The target is a tetratricopeptide repeat protein from Streptomyces, or possibly one domain of it. Its site is a helical face and the preceding loop, where small and hydrophobic side chains lie among charged ones.

Target sequence: MLSAPHMDGDRDHPDRACALVRYSHLLHDQGNTEAALTEVKNAIRIYTEKYGSQHPYVAEARYRRALIRKGSASGGRPPRWREDLVTAREIYLRVHPQDHPLIRRIEEELGDDPGPAPGGSPDERHP

Starting binder, a 64-residue minibinder: SRRRFRRLLSSVSVDNVPDSPEEFAELFDELLELAVGNEEELEEGLDAFEAAMREFRRRRRRRR

Co-folded model of the target and the binder:
């Protein structure tokens, strides 16, 4: 409805992709999971076309899509959200240390590595 | 409410961009919530977001 001929190109701006990721989570929180996945898919497309598939913005958008997919998963289907998280982690590891907060959050969502073990045994005596 | 959307949009789409990105993000989330189900309002909100992000980048450059 608001399409003017010169406006169609503006929909692919990276700042728009950032906003679309935020919008997708709002839609998901309101129960509009199908619309949420559509918007985050658009954001991933924009970031990939602008920056390439290995860019940290693509990783962030994949991480966000994984959260939407994981929260919506109700069946025993193979978990596509795990593929998103694995991909995002691989991208972030190329540019961040392993203990980066985003990498830690991704690993917590995967559940494969519960994180570092707590330090030593208690040295206190109990009654 | 389309009236509340217009008021909020006006407060962020003129030279009244909040001082912090965090404050703007909260206002923008409210704007998006009001635009749910209305493509015209969504497009207007997205345009305002782009303008605000340009201004935040401009302010960071001036401070450095």
């Amino acid at each position: 409805m608001l399409s003017a001929p010169h406006m169609d190109g503006d929909r692919d701006h990276p700042d728009r992709a950032c906003a679309l990721v935020r919008y997708s989570h709002l839609l998901h929180d309101q129960g509009n999971t199908e619309a949420a996945l559509t918007e985050v898919k658009n954001a991933i497309r924009i970031y990939t076309e602008k920056y390439g598939s290995q860019h940290p913005y693509v990783a962030e958008a994949r991480y966000r899509r994984a959260l939407i997919r994981k929260g919506s998963a109700s069946g025993g289907r193979p978990p596509r959200w795990r593929e998103d998280l694995v991909t995002a982690r691989e991208i972030y590891l190329r540019v961040h240390p392993q203990d980066h907060p985003l990498i830690r959050r991704i690993e917590e969502e995967l559940g494969d590595d519960p994180g570092p073990a707590p330090g030593g045994s208690p040295d206190e005596r109990h009654p | 409410s389309r009236r509340r959307f217009r008021r909020l949009l006006s407060s962020v789409s003129v030279d009244n961009v909040p001082d912090s990105p965090e404050e703007f993000a909260e206002l923008f989330d409210e704007l998006l919530e009001l635009a749910v189900g209305n493509e015209e309002e969504l497009e207007e909100g997205l345009d305002a977001f782009e303008a605000a992000m340009r201004e935040f980048r401009r302010r960071r450059r001036r401070r450095r």

Every structure and outcome here is a computed view of the interface, not a laboratory measurement. Each trial mutates the parent sequence, meaning the best binder so far, and only improvements carry forward.

## Trial 1: positions 25 and 49

Glycine goes in place of Ala25, which grazes target Arg22, and leucine in place of Phe49, which rests on target Asp15, Cys18 and Ala19. After these mutations, predicted affinity is lower. No reliable pose emerges. Glycine may loosen the binder's second helix, and leucine may cover less surface than the ring.

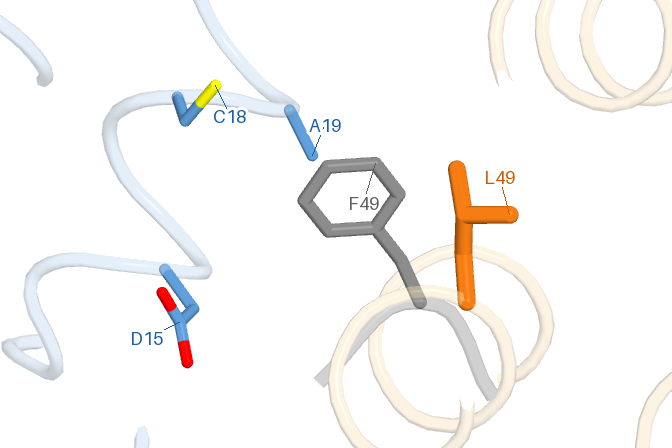
Leucine (orange) in place of Phe49 (gray), overlaid on the parent pose beside target Asp15, Cys18 and Ala19 (blue). In every panel, a dashed line is a polar contact in that particular model; a bond that most other predictions lack is treated as absent in the text.

## Trial 2: positions 50 and 57

The third helix takes aspartate in place of Glu50, which contacts target His13 and Asp15, and lysine in place of Arg57, which forms a salt bridge with that same Asp15. Should both be made, recognition is expected to deteriorate. The pose is uncertain, but charges are conserved, so reach or shape may matter.

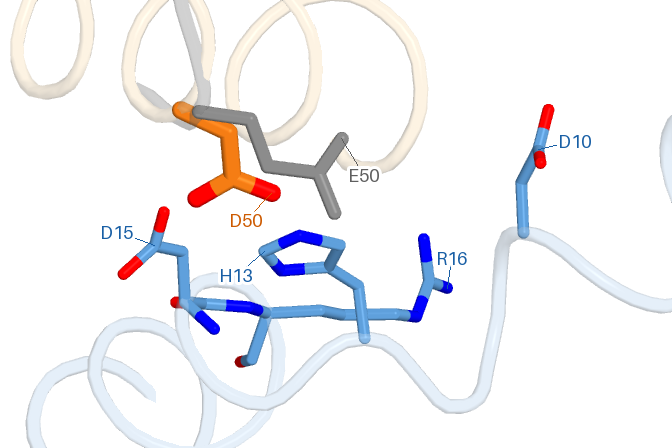
Aspartate in place of Glu50, overlaid on the parent pose near target His13, Asp15 and Arg16.

## Trial 3: positions 33 and 40

Serine stands in place of both Glu33, which brushes target Leu26 and Gln30, and Glu40, which has no stable contact. The prediction is probably a worse binder. It cannot be placed confidently, and such marginal contacts do not explain the loss.

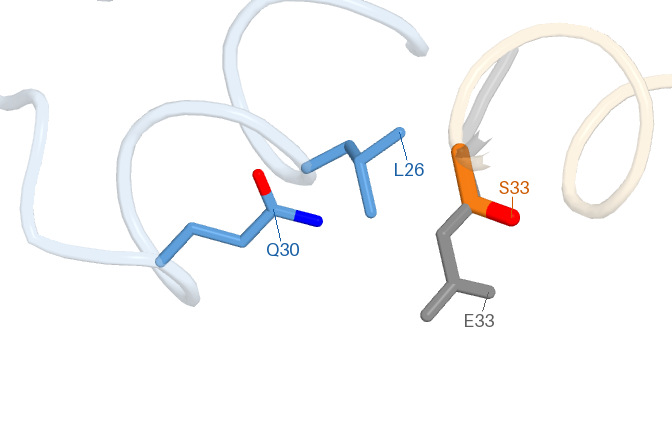
Serine in place of Glu33, overlaid on the parent pose near target Leu26 and Gln30.

## Trial 4: positions 35, 37 and 53

Methionine in place of Ala35 and leucine in place of Gly37 enlarge residues that skim target Tyr23. Tyrosine in place of Met53 alters a contact with target Asp15. Under these mutations, modelled binding is worse. No dependable pose results; added bulk or lost loop flexibility could be responsible.

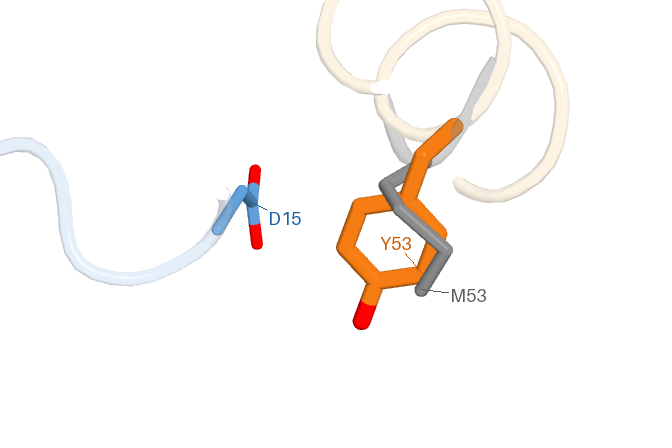
Tyrosine in place of Met53, overlaid on the parent pose beside target Asp15.

## Trial 5: positions 29 and 32

Histidine goes in place of Asp29, the salt-bridge partner of target Arg22, and phenylalanine in place of Leu32, which nestles against target Arg22, Tyr23 and Leu26. After this pair, computed affinity is lower. The pose is unresolved. Histidine presumably forfeits the charge pairing, and the phenylalanine ring may fit poorly.

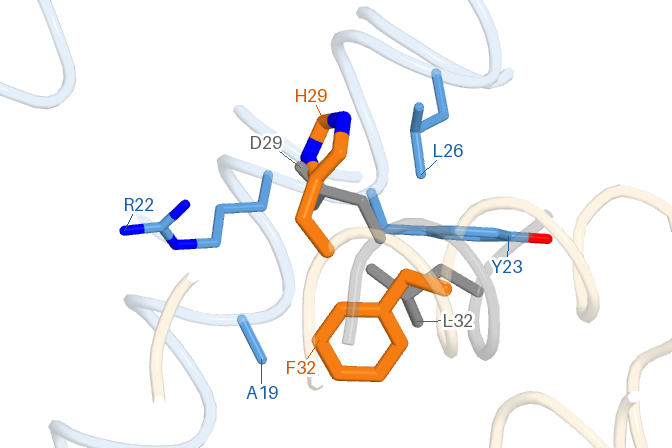
Phenylalanine in place of Leu32 and histidine in place of Asp29, near target Arg22, Tyr23 and Leu26.

## Trial 6: positions 32, 33 and 50

Aspartate in place of Leu32 and glutamine in place of Glu33 change residues beside target Leu26, while serine in place of Glu50 changes one against target His13 and Asp15. With all three, recognition is expected to deteriorate sharply. No convincing pose remains, plausibly because a charge now occupies a hydrophobic contact.

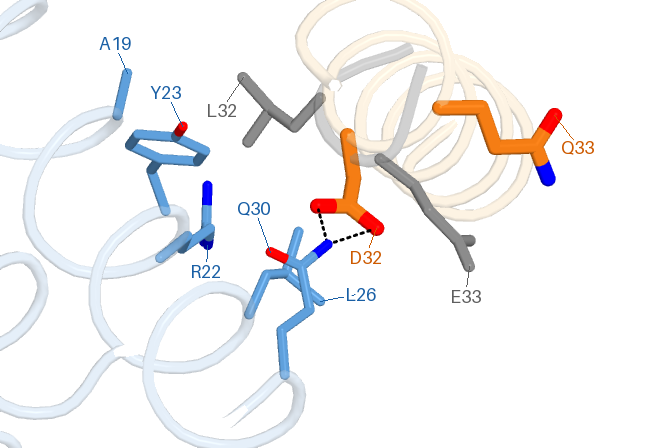
Aspartate in place of Leu32 and glutamine in place of Glu33, near target Tyr23, Leu26 and Gln30.

## Trial 7: positions 6 and 50

Glutamate goes in place of Arg6, a first-helix residue without lasting target contact, and valine in place of Glu50, against target His13 and Asp15. The prediction is probably a far better binder, and both mutations join the parent sequence.

Val50 keeps those contacts and adds target Arg16, while binder Phe28 loses target Arg22. Glu6 stays out of the interface, making valine the likelier cause, although it is not tested alone. It may relieve repulsion from target Asp15 while supplying nonpolar packing, a combination neither aspartate nor serine offers.

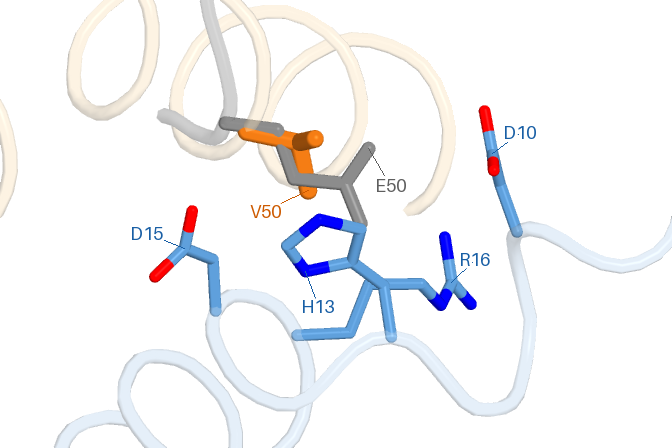
Valine in place of Glu50, near target His13, Asp15 and Arg16.

## Trial 8: positions 28, 33 and 53

This trial puts leucine in place of Phe28, alanine in place of Glu33 and arginine in place of Met53. The old residues lie against target Ala19, Leu26 and Asp15, respectively. Under these mutations, predicted binding is far worse.

Leu28 adds target Arg22, Ala33 only grazes target Leu26, and Arg53 forms a salt bridge with target Asp15. However, binder Leu46 loses target Leu20 and binder Phe49 loses target Cys18, suggesting disturbed central packing.

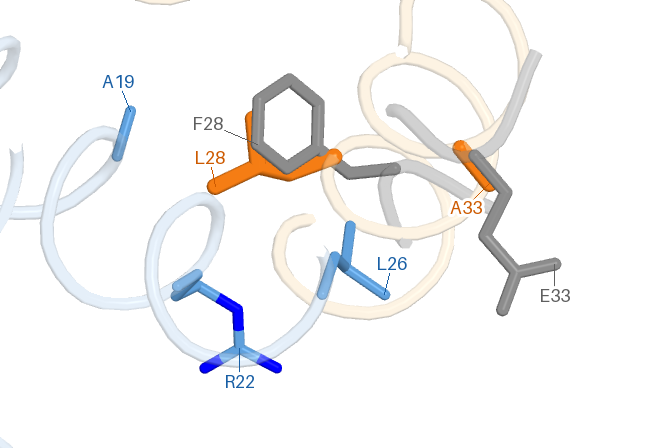
Leucine in place of Phe28 and alanine in place of Glu33, near target Ala19, Arg22 and Leu26.

## Trial 9: positions 28 and 33

Leucine in place of Phe28, on target Ala19, and alanine in place of Glu33, on target Leu26, return with Met53 intact. After these two, predicted affinity is much lower, so the drop does not require Arg53. Leu28 again reaches target Arg22, and binder Phe49 again loses target Cys18. The ring at 28 may help seat its neighbours.

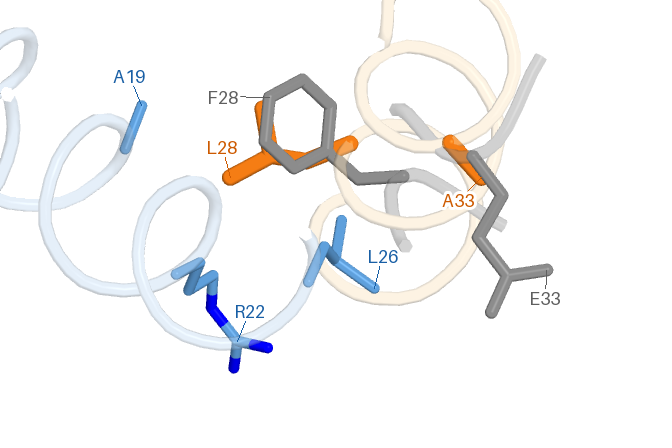
Leucine in place of Phe28 and alanine in place of Glu33, beside target Ala19, Arg22 and Leu26.

## Trial 10: positions 28, 42 and 49

Leucine stands in place of both Phe28 and Phe49, which share target Ala19, and lysine in place of Leu42, which leans on target Tyr23. Should these be made, recognition is expected to deteriorate greatly. No trustworthy pose appears, perhaps because several hydrophobic contacts weaken together.

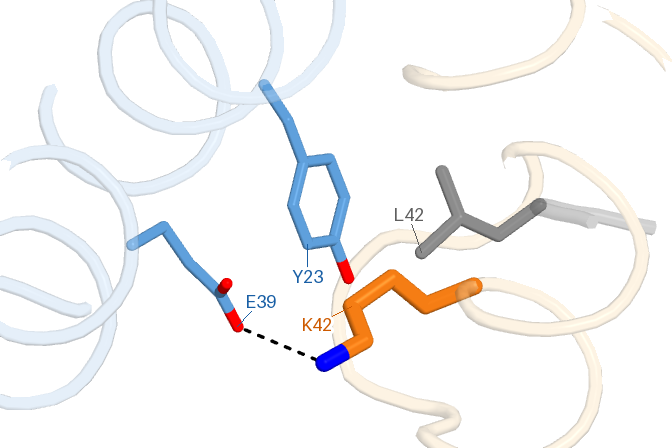
Lysine in place of Leu42, near target Tyr23 and Glu39.

## Trial 11: positions 32 and 49

Alanine goes in place of Leu32, against target Arg22, Tyr23 and Leu26, and leucine in place of Phe49, against target Asp15, Cys18 and Ala19. The prediction is probably a far worse binder. Its placement is uncertain; the smaller side chains likely leave gaps beneath both contacting helices.

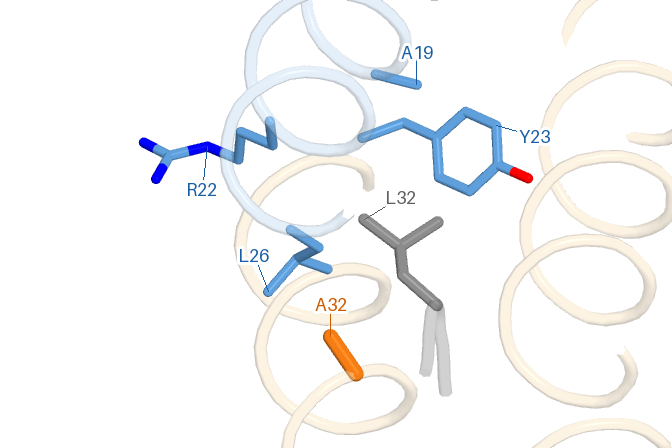
Alanine in place of Leu32, near target Arg22, Tyr23 and Leu26.

## Trial 12: positions 7, 11 and 33

Glutamate in place of Arg7 and alanine in place of Ser11, both off the interface, accompany alanine in place of Glu33, which contacts target Leu26. Under these mutations, modelled binding is essentially unaffected, and the parent sequence stays. Ala33 only brushes target Leu26 and Gln30. Its apparent tolerance points to Leu28 as the liability in trials 8 and 9.

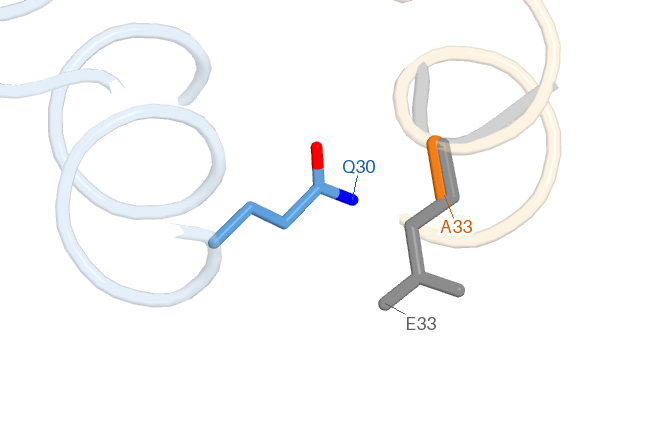
Alanine in place of Glu33 near target Gln30, with the parent overlaid on the new pose.

## Trial 13: positions 14 and 41

Glycine goes in place of Val14, in a loop, and leucine in place of Glu41, in the third helix; neither old residue steadily touches the target. After both, predicted affinity is about the same, and neither is kept. The replacements also stay out of contact, which probably explains why.

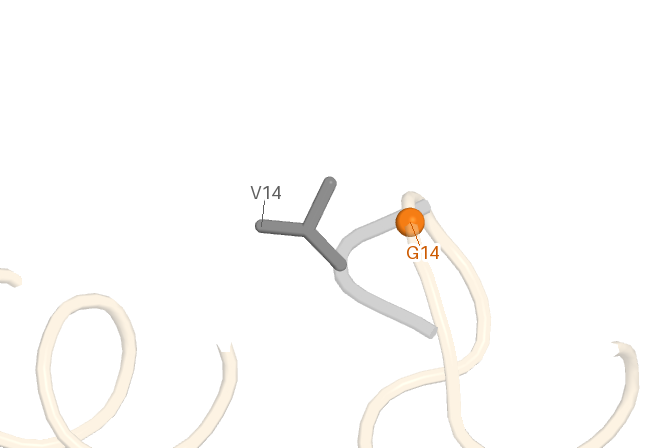
Glycine in place of Val14, with no target residue near enough to show.

## Trial 14: positions 33, 45 and 54

Alanine stands in place of both Glu33, on target Leu26, and Gly45, which lacks stable contact. Glutamate goes in place of Arg54, which skims target Asp10 and Asp15. With these made, recognition is expected to improve, and all three enter the parent sequence.

Ala33 grazes target Leu26, Glu54 grazes target His13, and Ala45 has no steady partner, so these contacts explain little. Replacing glycine may stabilize the third helix, but no mutation is isolated.

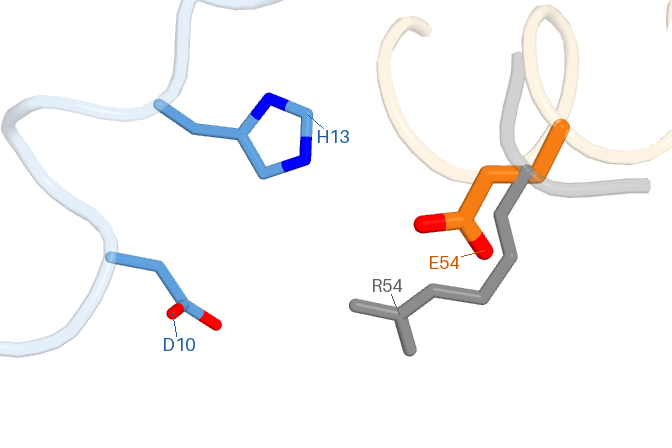
Glutamate in place of Arg54, near target Asp10 and His13.

## Trial 15: positions 31 and 53

Alanine goes in place of Leu31, outside the interface, and arginine in place of Met53, on target Asp15. The prediction is probably a worse binder. Arg53 gains a salt bridge to target Asp15, but binder Asp47 loses one to target Arg16. That exchange may be unfavorable, or Leu31 may support the binder's fold.

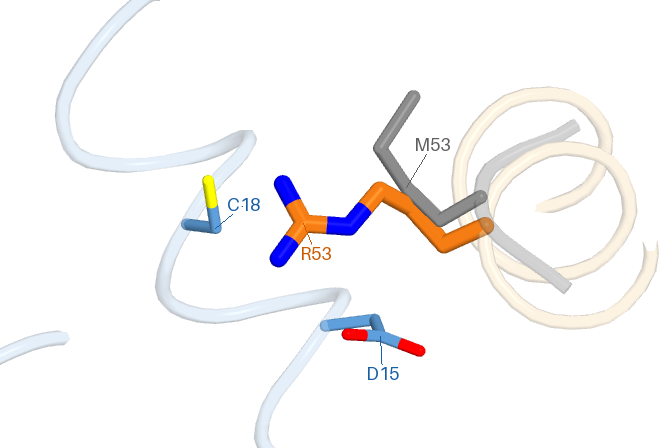
Arginine in place of Met53, near target Asp15 and Cys18.

## Trial 16: positions 14, 41 and 42

Glycine in place of Val14 and leucine in place of Glu41 return off the interface, with valine in place of Leu42, which contacts target Tyr23. Under these mutations, computed binding is about unchanged, and none is retained. Val42 keeps that contact, while binder Val36 shifts from target Leu27 to Leu26. A smaller hydrophobic residue apparently suffices.

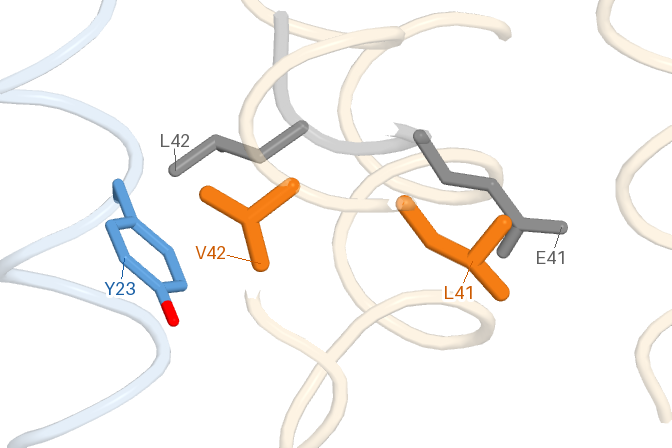
Valine in place of Leu42 and leucine in place of Glu41, near target Tyr23.

## Trial 17: positions 25, 32 and 46

Methionine goes in place of Ala25, which brushes target Arg22, and isoleucine in place of Leu32, on target Arg22 and Tyr23. Alanine goes in place of Leu46, which covers target Arg16, Ala19 and Leu20. After these mutations, predicted affinity is lower.

Met25 settles against target Arg22 and Ile32 adds target Leu26, but Ala46 only skims target Arg16 and Ala19. Lost central packing probably outweighs the added contacts.

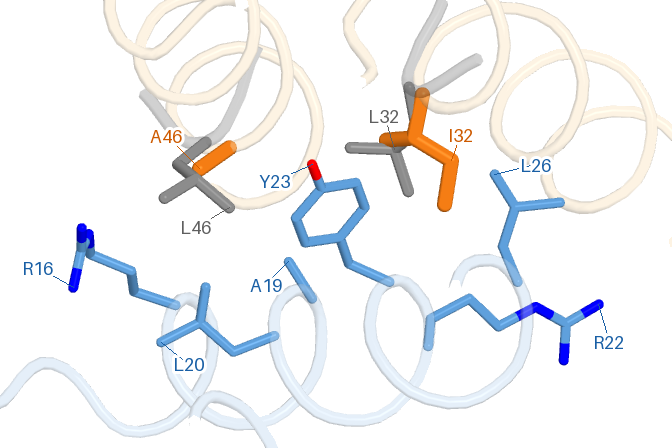
Isoleucine in place of Leu32 and alanine in place of Leu46, near target Arg16, Ala19, Leu20 and Tyr23.

## Trial 18: positions 46 and 54

Tryptophan goes in place of Leu46, against target Arg16, Ala19 and Leu20, and glutamine in place of Glu54, which grazes target His13. Should both be made, recognition is expected to deteriorate severely. No reliable pose emerges. Taken with the alanine result, this suggests a roughly leucine-sized space at 46.

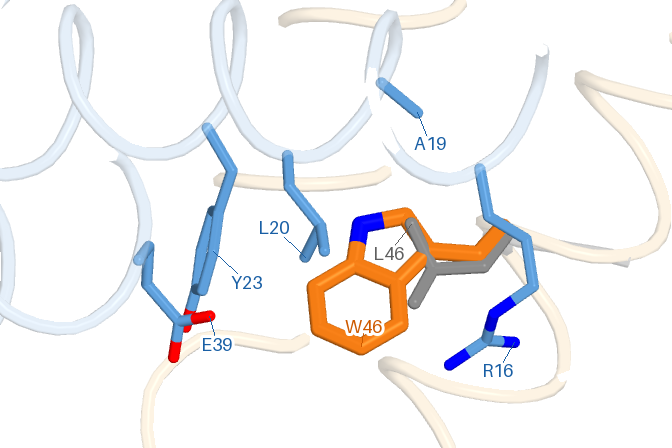
Tryptophan in place of Leu46, overlaid on the parent pose near target Arg16, Ala19, Leu20 and Tyr23.

## The resulting design

The best design comes from trial 14 and carries Glu6, Ala33, Ala45, Val50 and Glu54. Its predicted binding is far better than the starting binder's, with moderate confidence in the interface.

Final sequence: SRRRFERLLSSVSVDNVPDSPEEFAELFDELLALAVGNEEELEEALDAFVAAMEEFRRRRRRRR

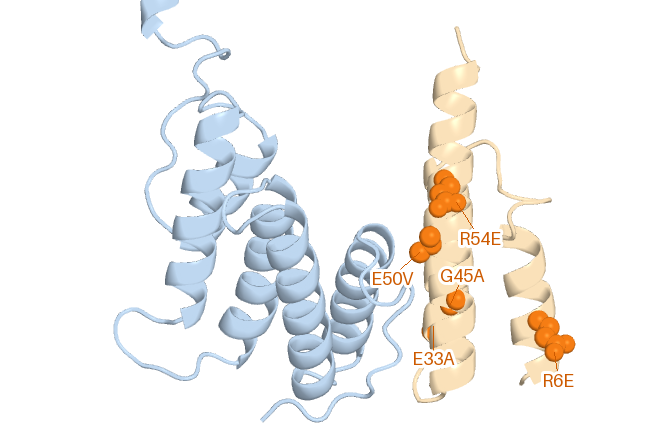
The final complex, with the target pale blue, the binder pale orange and mutated side chains as orange spheres.

## What the target wants

The predictions favor a hydrophobic centre around target Ala19 and Tyr23: phenylalanines at binder positions 28 and 49, leucines at 32 and 46, and leucine or valine at 42. Around it, they favor keeping binder Asp29 paired with target Arg22, binder Glu43 and Asp47 with target Arg16, and binder Arg57 with target Asp15. Beside that aspartate, nonpolar Val50 and Met53 on the binder fare best, and alanine at 45 may steady their helix.

The predictions disfavor an acid at 50, smaller replacements for either phenylalanine, charge at 32 or 42, and large size changes at 32 or 46. An extra salt bridge from 53 brings no predicted gain in either combination tried. Because all mutations come in groups, these individual preferences remain inferences.